The target is a proteinase inhibitor I42 chagasin domain-containing protein from Weeksellaceae.

Target sequence: MIKKSLLIIGSITLLSACATSTSNEKTINLDTIENERTINLNVGDQVKLEVTANPSTGYDWFTSEAEDCSVKIVNKSNVRNQQEGIVGAPGKNIYTVKAGKKGECTIQFDYKRGWENVAPSNTKQITFNVK

Starting minibinder: GKLSEKEFYKLYKKLLKQYKKAKDLPKDFKKKVKKLLKKLFKKVKKYYKKNKNKKDNKIDEKALIKIIEENFGQYKNFLIYVYLQYF

Modelled complex:
């Protein structure tokens, strides 16, 4: 009887796996998103977005959003998985997005060279619902 | 770290070679990069000349970023990305 109750308590370790979805632990890989995605947040939440980028080719992700957007990109960095001297090897951009107020906002990500007047080679739209 | 003028020149030559060898990049982009790298090296040479009386005349990441931000406009993020992997 007592040992069967301890097996149910063993499933409590699953709670630590479920705790990955909140503040700084939730990371969403934009490479798995073809066009669009919606993310639900509470005010004060943060989420990390990661996406493949190789700025050594001159390409980067450019973001745009409404001035009154309910979320803000509070940090952007690039992580390289390359040894010294490799041009063209892929890395990834990591964005930290913070929900500052209630509301819906879309951030558009455009992959392009910033000095060229051509359509982006790839575009993604991430919609945040902040409650 | 920090780079002496000799070390920065070696890095500049290394980057020129890497972009010349990159087969998957357009020719006009590689020509643009060659011009940008040459212009940056000229600006950095002026930095070393201004600091010739200092005991350790080397350029660090902060000083290089400042030169790039002040002189390269829309190309600044590209140049920062390319060079900072060596600092």
């Amino acid at each position: 009887m007592i040992k069967k109750s301890l097996l149910i308590i063993g499933s409590i370790t699953l709670l630590s796996a479920c705790a990955t979805s909140t503040s700084n632990e939730k990371t969403i890989n934009l490479d798995t998103i073809e066009n669009e995605r919606t993310i639900n947040l509470n005010v004060g939440d943060q989420v990390k977005l990661e996406v493949t980028a190789n700025p050594s080719t001159g390409y980067d992700w450019f973001t745009s959003e409404a001035e009154d957007c309910s979320v803000k990109i509070v940090n952007k960095s690039n992580v390289r998985n390359q040894q010294e001297g490799i041009v063209g090897a892929p890395g990834k951009n990591i964005y930290t997005v913070k929900a500052g107020k209630k509301g819906e906002c879309t951030i558009q990500f455009d992959y392009k060279r910033g000095w060229e007047n051509v359509a982006p080679s790839n575009t993604k739209q991430i919609t945040f619902n902040v409650k | 770290g920090k780079l002496s003028e000799k070390e920065f020149y070696k890095l500049y030559k290394k980057l020129l070679k890497q972009y010349k060898k990159a087969k998957d990049l357009p020719k006009d982009f590689k020509k643009k990069v060659k011009k940008l790298l040459k212009k940056l090296f000229k600006k950095v040479k002026k930095y070393y000349k201004k600091n010739k009386n200092k005991k350790d005349n080397k350029i660090d990441e902060k000083a290089l970023i400042k030169i790039i931000e002040e002189n390269f406009g829309q190309y600044k993020n590209f140049l920062i990305y390319v060079y900072l992997q060596y600092f």

All structures and outcomes here are computed predictions, not measurements.

The first round swaps binder Val82, in helix 4, to Ile. The valine only grazes target Ser56. The new binder is predicted to outperform the starting one and becomes the working design. Ile82 rests against Ser56, and its extra carbon probably fills a small gap, although binder Gln85 loses a hydrogen bond to target Arg80.

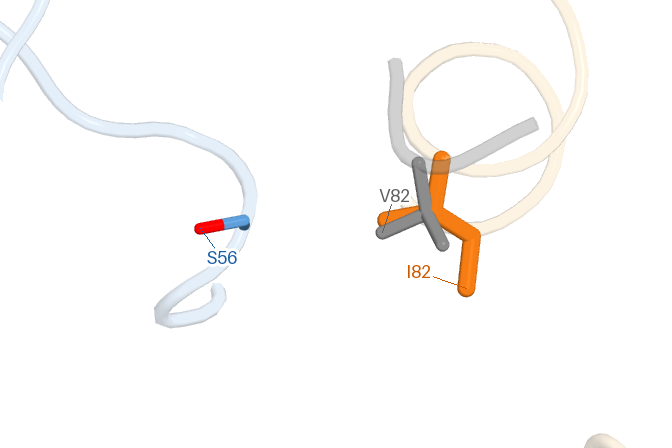
Val82 to Ile beside target Ser56, with the old side chain gray, the new one orange and target residues blue. Each close-up shows one of several predicted models, with close polar atoms joined by dashes; some don't hold up in repeat predictions, and the text doesn't count them.

Next come binder Lys14 to Arg and Phe78 to Tyr. Lys14, in helix 1, brushes target Glu84, while Phe78, in helix 4, lies against target Ser56, Gly58 and Trp115. The result is a far looser predicted binder than the working design. It has no reliable modelled placement. Burying a hydroxyl at position 78 could be costly, but the swaps are not separated.

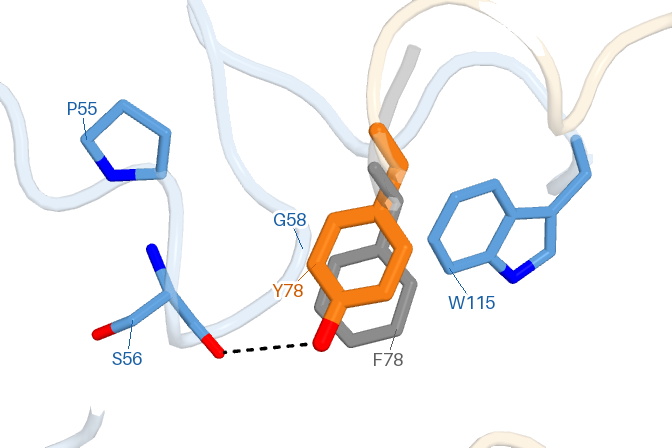
Phe78 to Tyr, with target Pro55, Ser56, Gly58 and Trp115.

Binder Phe78 to Trp, alone, enlarges that same ring. The model expects binding to fall. Trp78 hydrogen-bonds to the backbone of target Ser56, and binder Gln85 regains its bond to target Arg80, but the contact with target Gly58 goes. The larger ring may fit this spot less well.

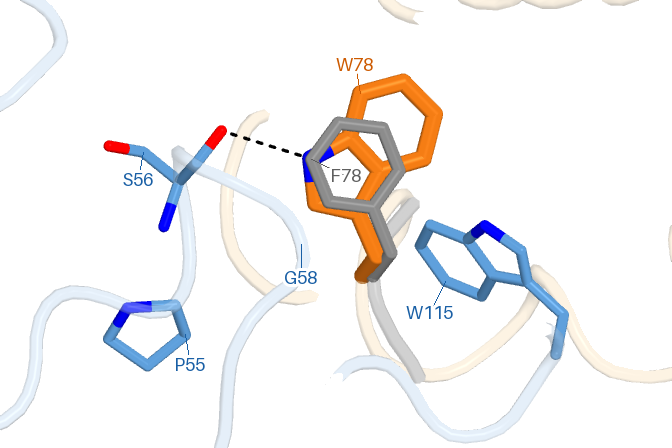
Phe78 to Trp, with target Pro55, Ser56, Gly58 and Trp115.

Binder Lys32 to Leu, in helix 2, comes with Tyr86 to Phe, in the terminal loop. Neither old residue keeps a steady hold on the target in the working design. The pair seems to help predicted binding, and both are kept. Leu32 meets target Trp115 and Phe86 meets target Ile86. Each brings a nonpolar side chain to a nonpolar partner, so either could account for the gain.

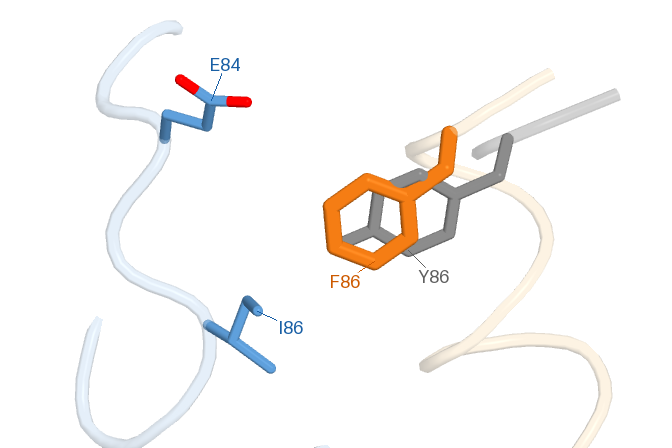
Tyr86 to Phe, with target Glu84 and Ile86.

The next round combines binder Lys14 to Tyr with Gln74 to Val. Lys14 skims target Glu84, and Gln74, in a loop, leans on target Trp115. Predicted affinity stays about level, and neither swap is kept. Tyr14 finds no lasting partner, while Val74 still reaches Trp115, suggesting that this contact does not need an amide.

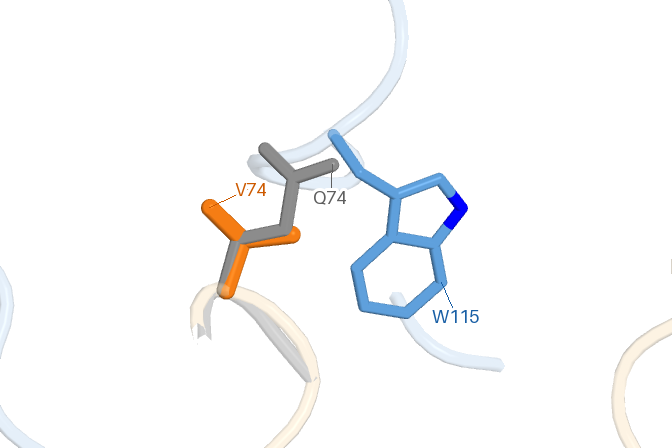
Gln74 to Val beside target Trp115, with the old binder laid onto the new pose.

Binder Gln85 to Pro changes a loop residue that lies against target Arg80. The binder is predicted to perform like the working design, which stands. Pro85 keeps the contact, so simple packing appears to be enough here.

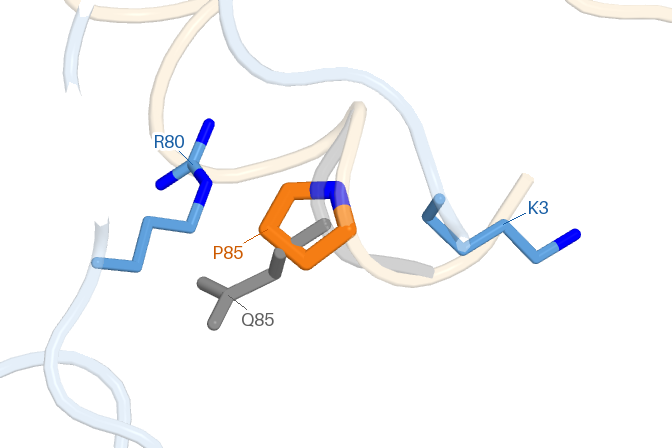
Gln85 to Pro near target Lys3 and Arg80, with the old binder laid onto the new pose.

Binder Phe78 to Trp returns, now alongside Leu32 and Phe86, with the phenylalanine still against target Ser56, Gly58 and Trp115. The modelled binder is looser than the working design. Trp78 retains these partners and bonds to the Ser56 backbone, and binder Gln18 gains a hydrogen bond to the backbone of target Ile86. The contacts do not explain the loss, and losing Gly58 cannot be the whole reason for the earlier one.

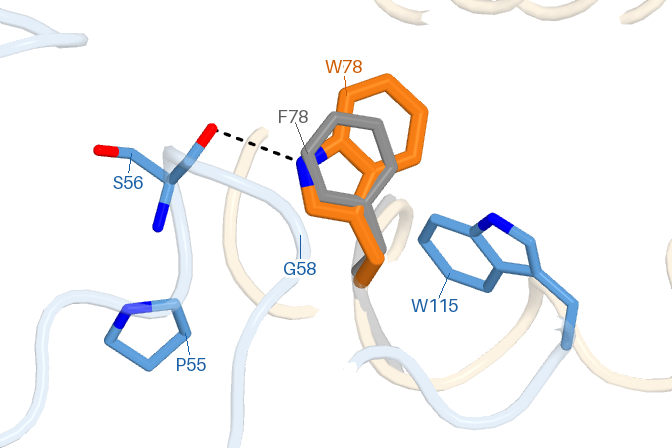
Phe78 to Trp among target Pro55, Ser56, Gly58 and Trp115.

Binder Lys55 to Pro alters a loop position with no stable target contact. The model expects binding to hold, and the swap is left out. Pro55 also stays off the target, and any stiffening of the loop brings no evident benefit.

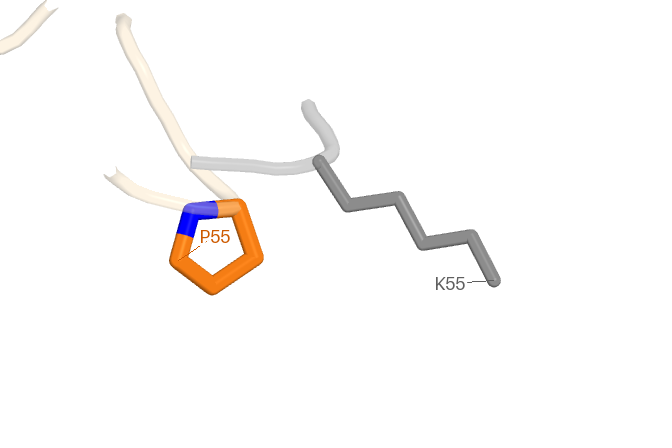
Lys55 to Pro, with no target residue close enough to draw.

Binder Leu25 to Ile changes a loop residue resting on target Thr57. This seems to hurt predicted binding. Ile25 contacts target Val87 instead of Thr57. The side chains are equal in size, so branching closer to the backbone probably spoils the fit.

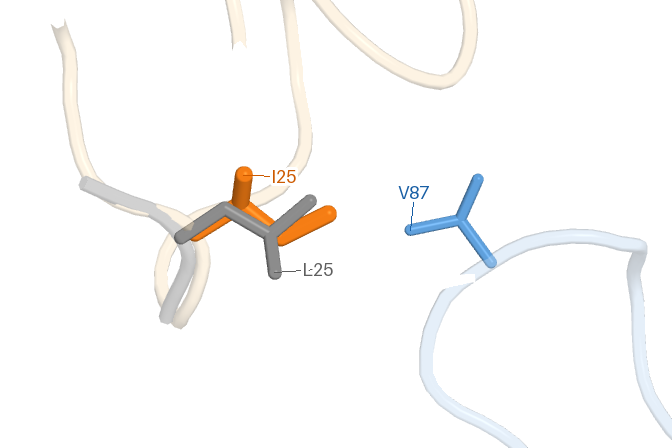
Leu25 to Ile beside target Val87, with the old binder laid onto the new pose.

Binder Asp28 to Pro, in helix 2, is paired with Lys58 to Glu, in a loop. Neither original residue engages the target consistently. Affinity is expected to stay put, so the working design is unchanged. The replacements also make no steady contact, which fits the outcome, although binder Gln85 picks up target Ile86.

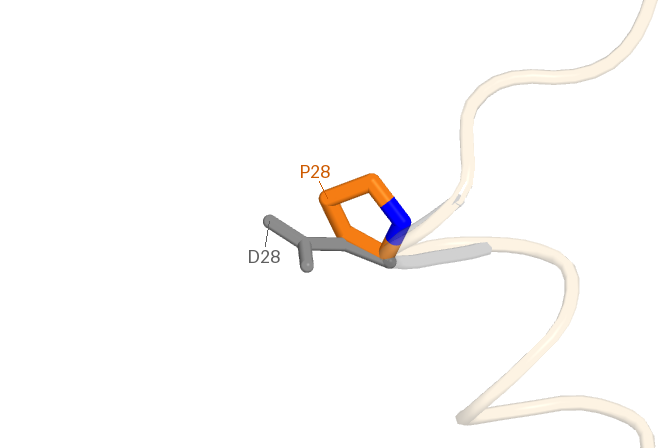
Asp28 to Pro, with no target residue near enough to show.

Binder Phe29 to Ile replaces a helix 2 ring that spans target Thr57, Gly58, Arg113 and Trp115. The binder is predicted to underperform the working design by a wide margin. Ile29 reaches only Arg113. Binder Tyr81 loses its packing and backbone hydrogen bond with target Arg80, binder Ile82 leaves target Ser56, and binder Asp28 ends up near the like-charged target Glu116. The ring probably anchors the whole binder's position.

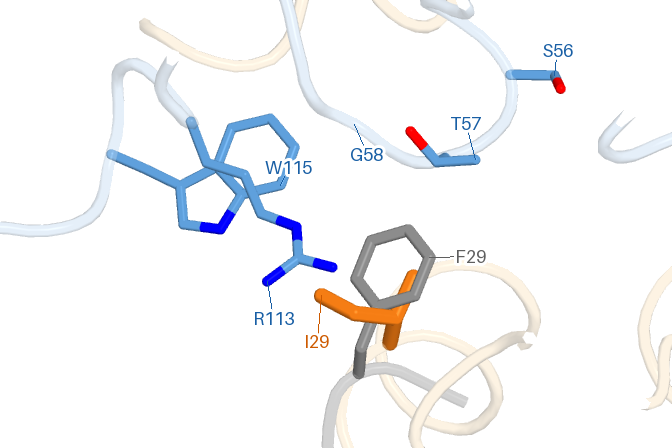
Phe29 to Ile, with target Ser56, Thr57, Gly58, Arg113 and Trp115.

The following round takes that same binder Phe29 to Trp, together with Leu15 to Ile at a helix 1 position lacking steady target contact. The resulting binder is predicted to be looser than the working design. Trp29 keeps the old partners and hydrogen-bonds to the backbones of target Ser56 and Thr57. Ile15 meets target Ile86, and binder Gln18 and Tyr19 gain contacts too. However, binder Phe78 loses target Gly58 and Trp115, and binder Tyr81 loses its backbone bond to target Arg80. The bulkier ring may displace helix 4, though Ile15 could contribute.

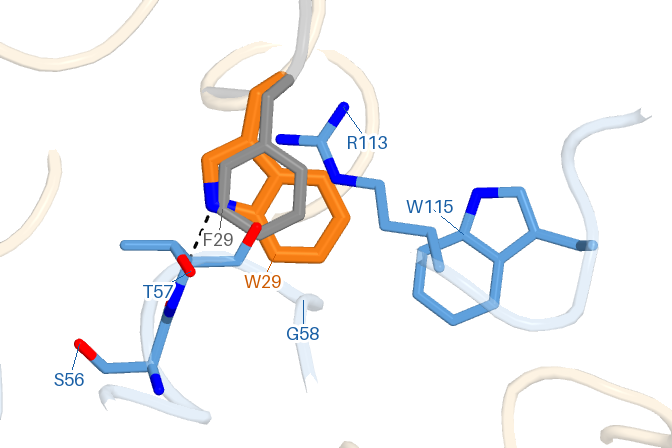
Phe29 to Trp among target Ser56, Thr57, Gly58, Arg113 and Trp115, with the old binder laid onto the new pose.

Binder Pro26 to Asp changes a loop residue in only glancing contact with target Arg113. The model expects binding to rise, and the swap joins the working design. Asp26 forms a salt bridge with Arg113, likely supplying the complementary charge that proline could not.

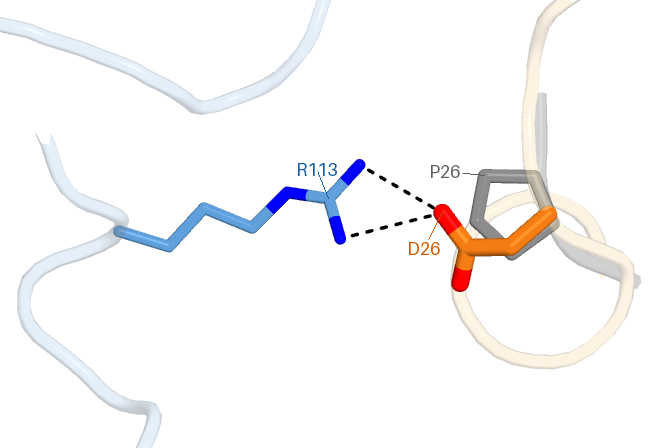
Pro26 to Asp beside target Arg113.

Binder Tyr19 to His comes with Tyr75 to Trp. Tyr19, in helix 1, lies against target Ser56 and Val87 and hydrogen-bonds to the Ser56 backbone. Tyr75, in helix 4, touches target Trp115. The pair seems to hurt predicted binding badly. No dependable complex emerges. Histidine may be too short for the bond, or tryptophan too bulky, and this round cannot distinguish the two.

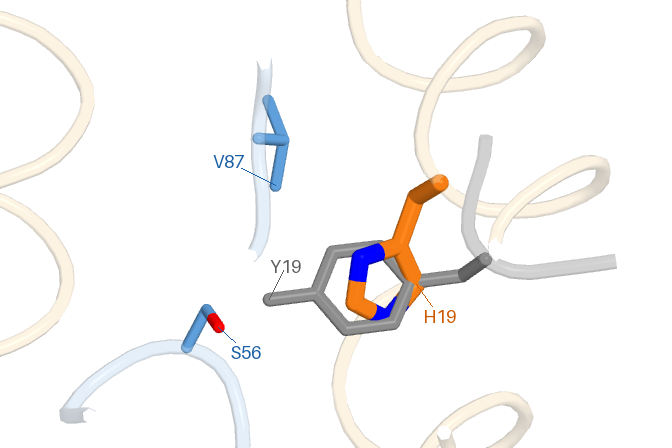
Tyr19 to His, with target Ser56 and Val87.

Binder Tyr19 to Met changes that tyrosine again, while Gln85 to Val changes the residue against target Arg80. Predicted affinity drops sharply. Met19 gives up target Ser56 and Val87 for Ile86, and new contacts from binder Gln18 and Ile82 to that same residue do not compensate. Val85 still touches Arg80. Since position 85 tolerates proline, losing the tyrosine's ring and hydroxyl is the likelier cause, though it is not isolated.

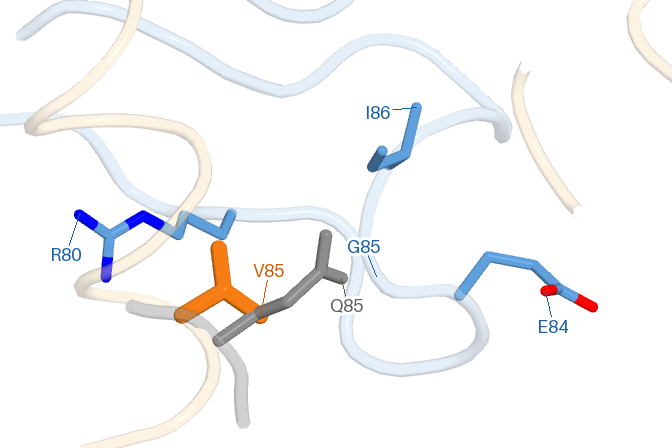
Gln85 to Val, with target Arg80, Glu84, Gly85 and Ile86.

Binder Lys14 to Ala trims a side chain that by now has no regular target partner. The binder is predicted to match the working design, which is retained. Ala14 makes no lasting contact either, suggesting that the lysine adds little.

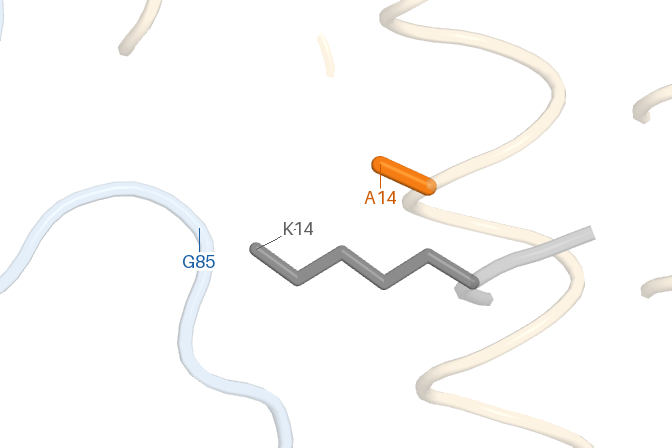
Lys14 to Ala near target Gly85.

Binder Lys23 to Pro and Gln85 to Pro both fall in loops. Lys23 has no stable target contact, and Gln85 rests on target Arg80. The modelled binder is about as tight as the working design, and neither swap is adopted. Pro23 stays off the target and Pro85 keeps Arg80, consistent with the earlier proline at 85.

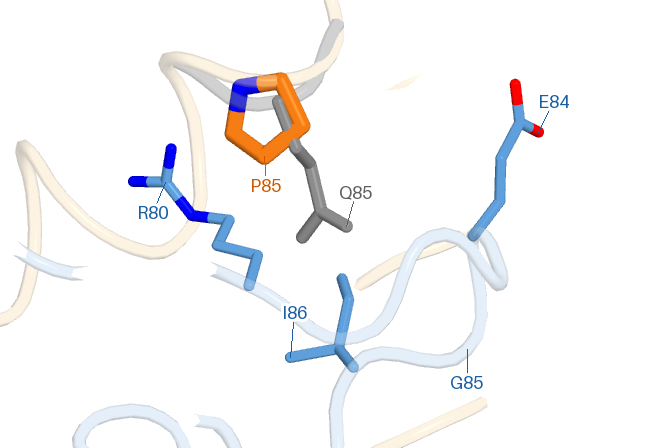
Gln85 to Pro, with target Arg80, Glu84, Gly85 and Ile86.

The best design overall carries Pro26 to Asp, Lys32 to Leu, Val82 to Ile and Tyr86 to Phe. It is predicted to bind far better than the start, with a confidently modelled interface, although Phe86 shows no steady target contact in this final complex.

Final sequence: GKLSEKEFYKLYKKLLKQYKKAKDLDKDFKKLVKKLLKKLFKKVKKYYKKNKNKKDNKIDEKALIKIIEENFGQYKNFLIYIYLQFF

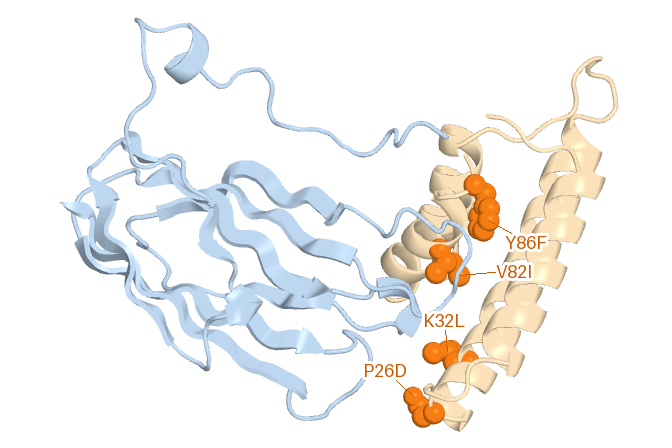
The whole final complex, with the target pale blue, the binder pale orange and side chains that differ from the start as orange spheres.

The predictions favor close, largely aromatic packing around target Ser56, Thr57, Gly58 and Trp115. Phenylalanine suits binder positions 29 and 78, and tyrosine at 19 offers both packing and a hydrogen bond to the Ser56 backbone. Binder Leu25 covers Thr57, Ile82 meets Ser56, and Leu32 and Tyr75 lie against Trp115. Binder Tyr81, never varied, reaches target Pro55, Ser56 and Arg80. An aspartate at binder 26 complements target Arg113, while binder positions 14, 74 and 85 appear more forgiving.

The predictions argue against shrinking binder Phe29, enlarging Phe78 or putting isoleucine at 25 and, less cleanly, against enlarging Phe29 or replacing Tyr19. Extra hydrogen bonds do not rescue the tryptophan variants, and prolines away from the interface bring no predicted gain.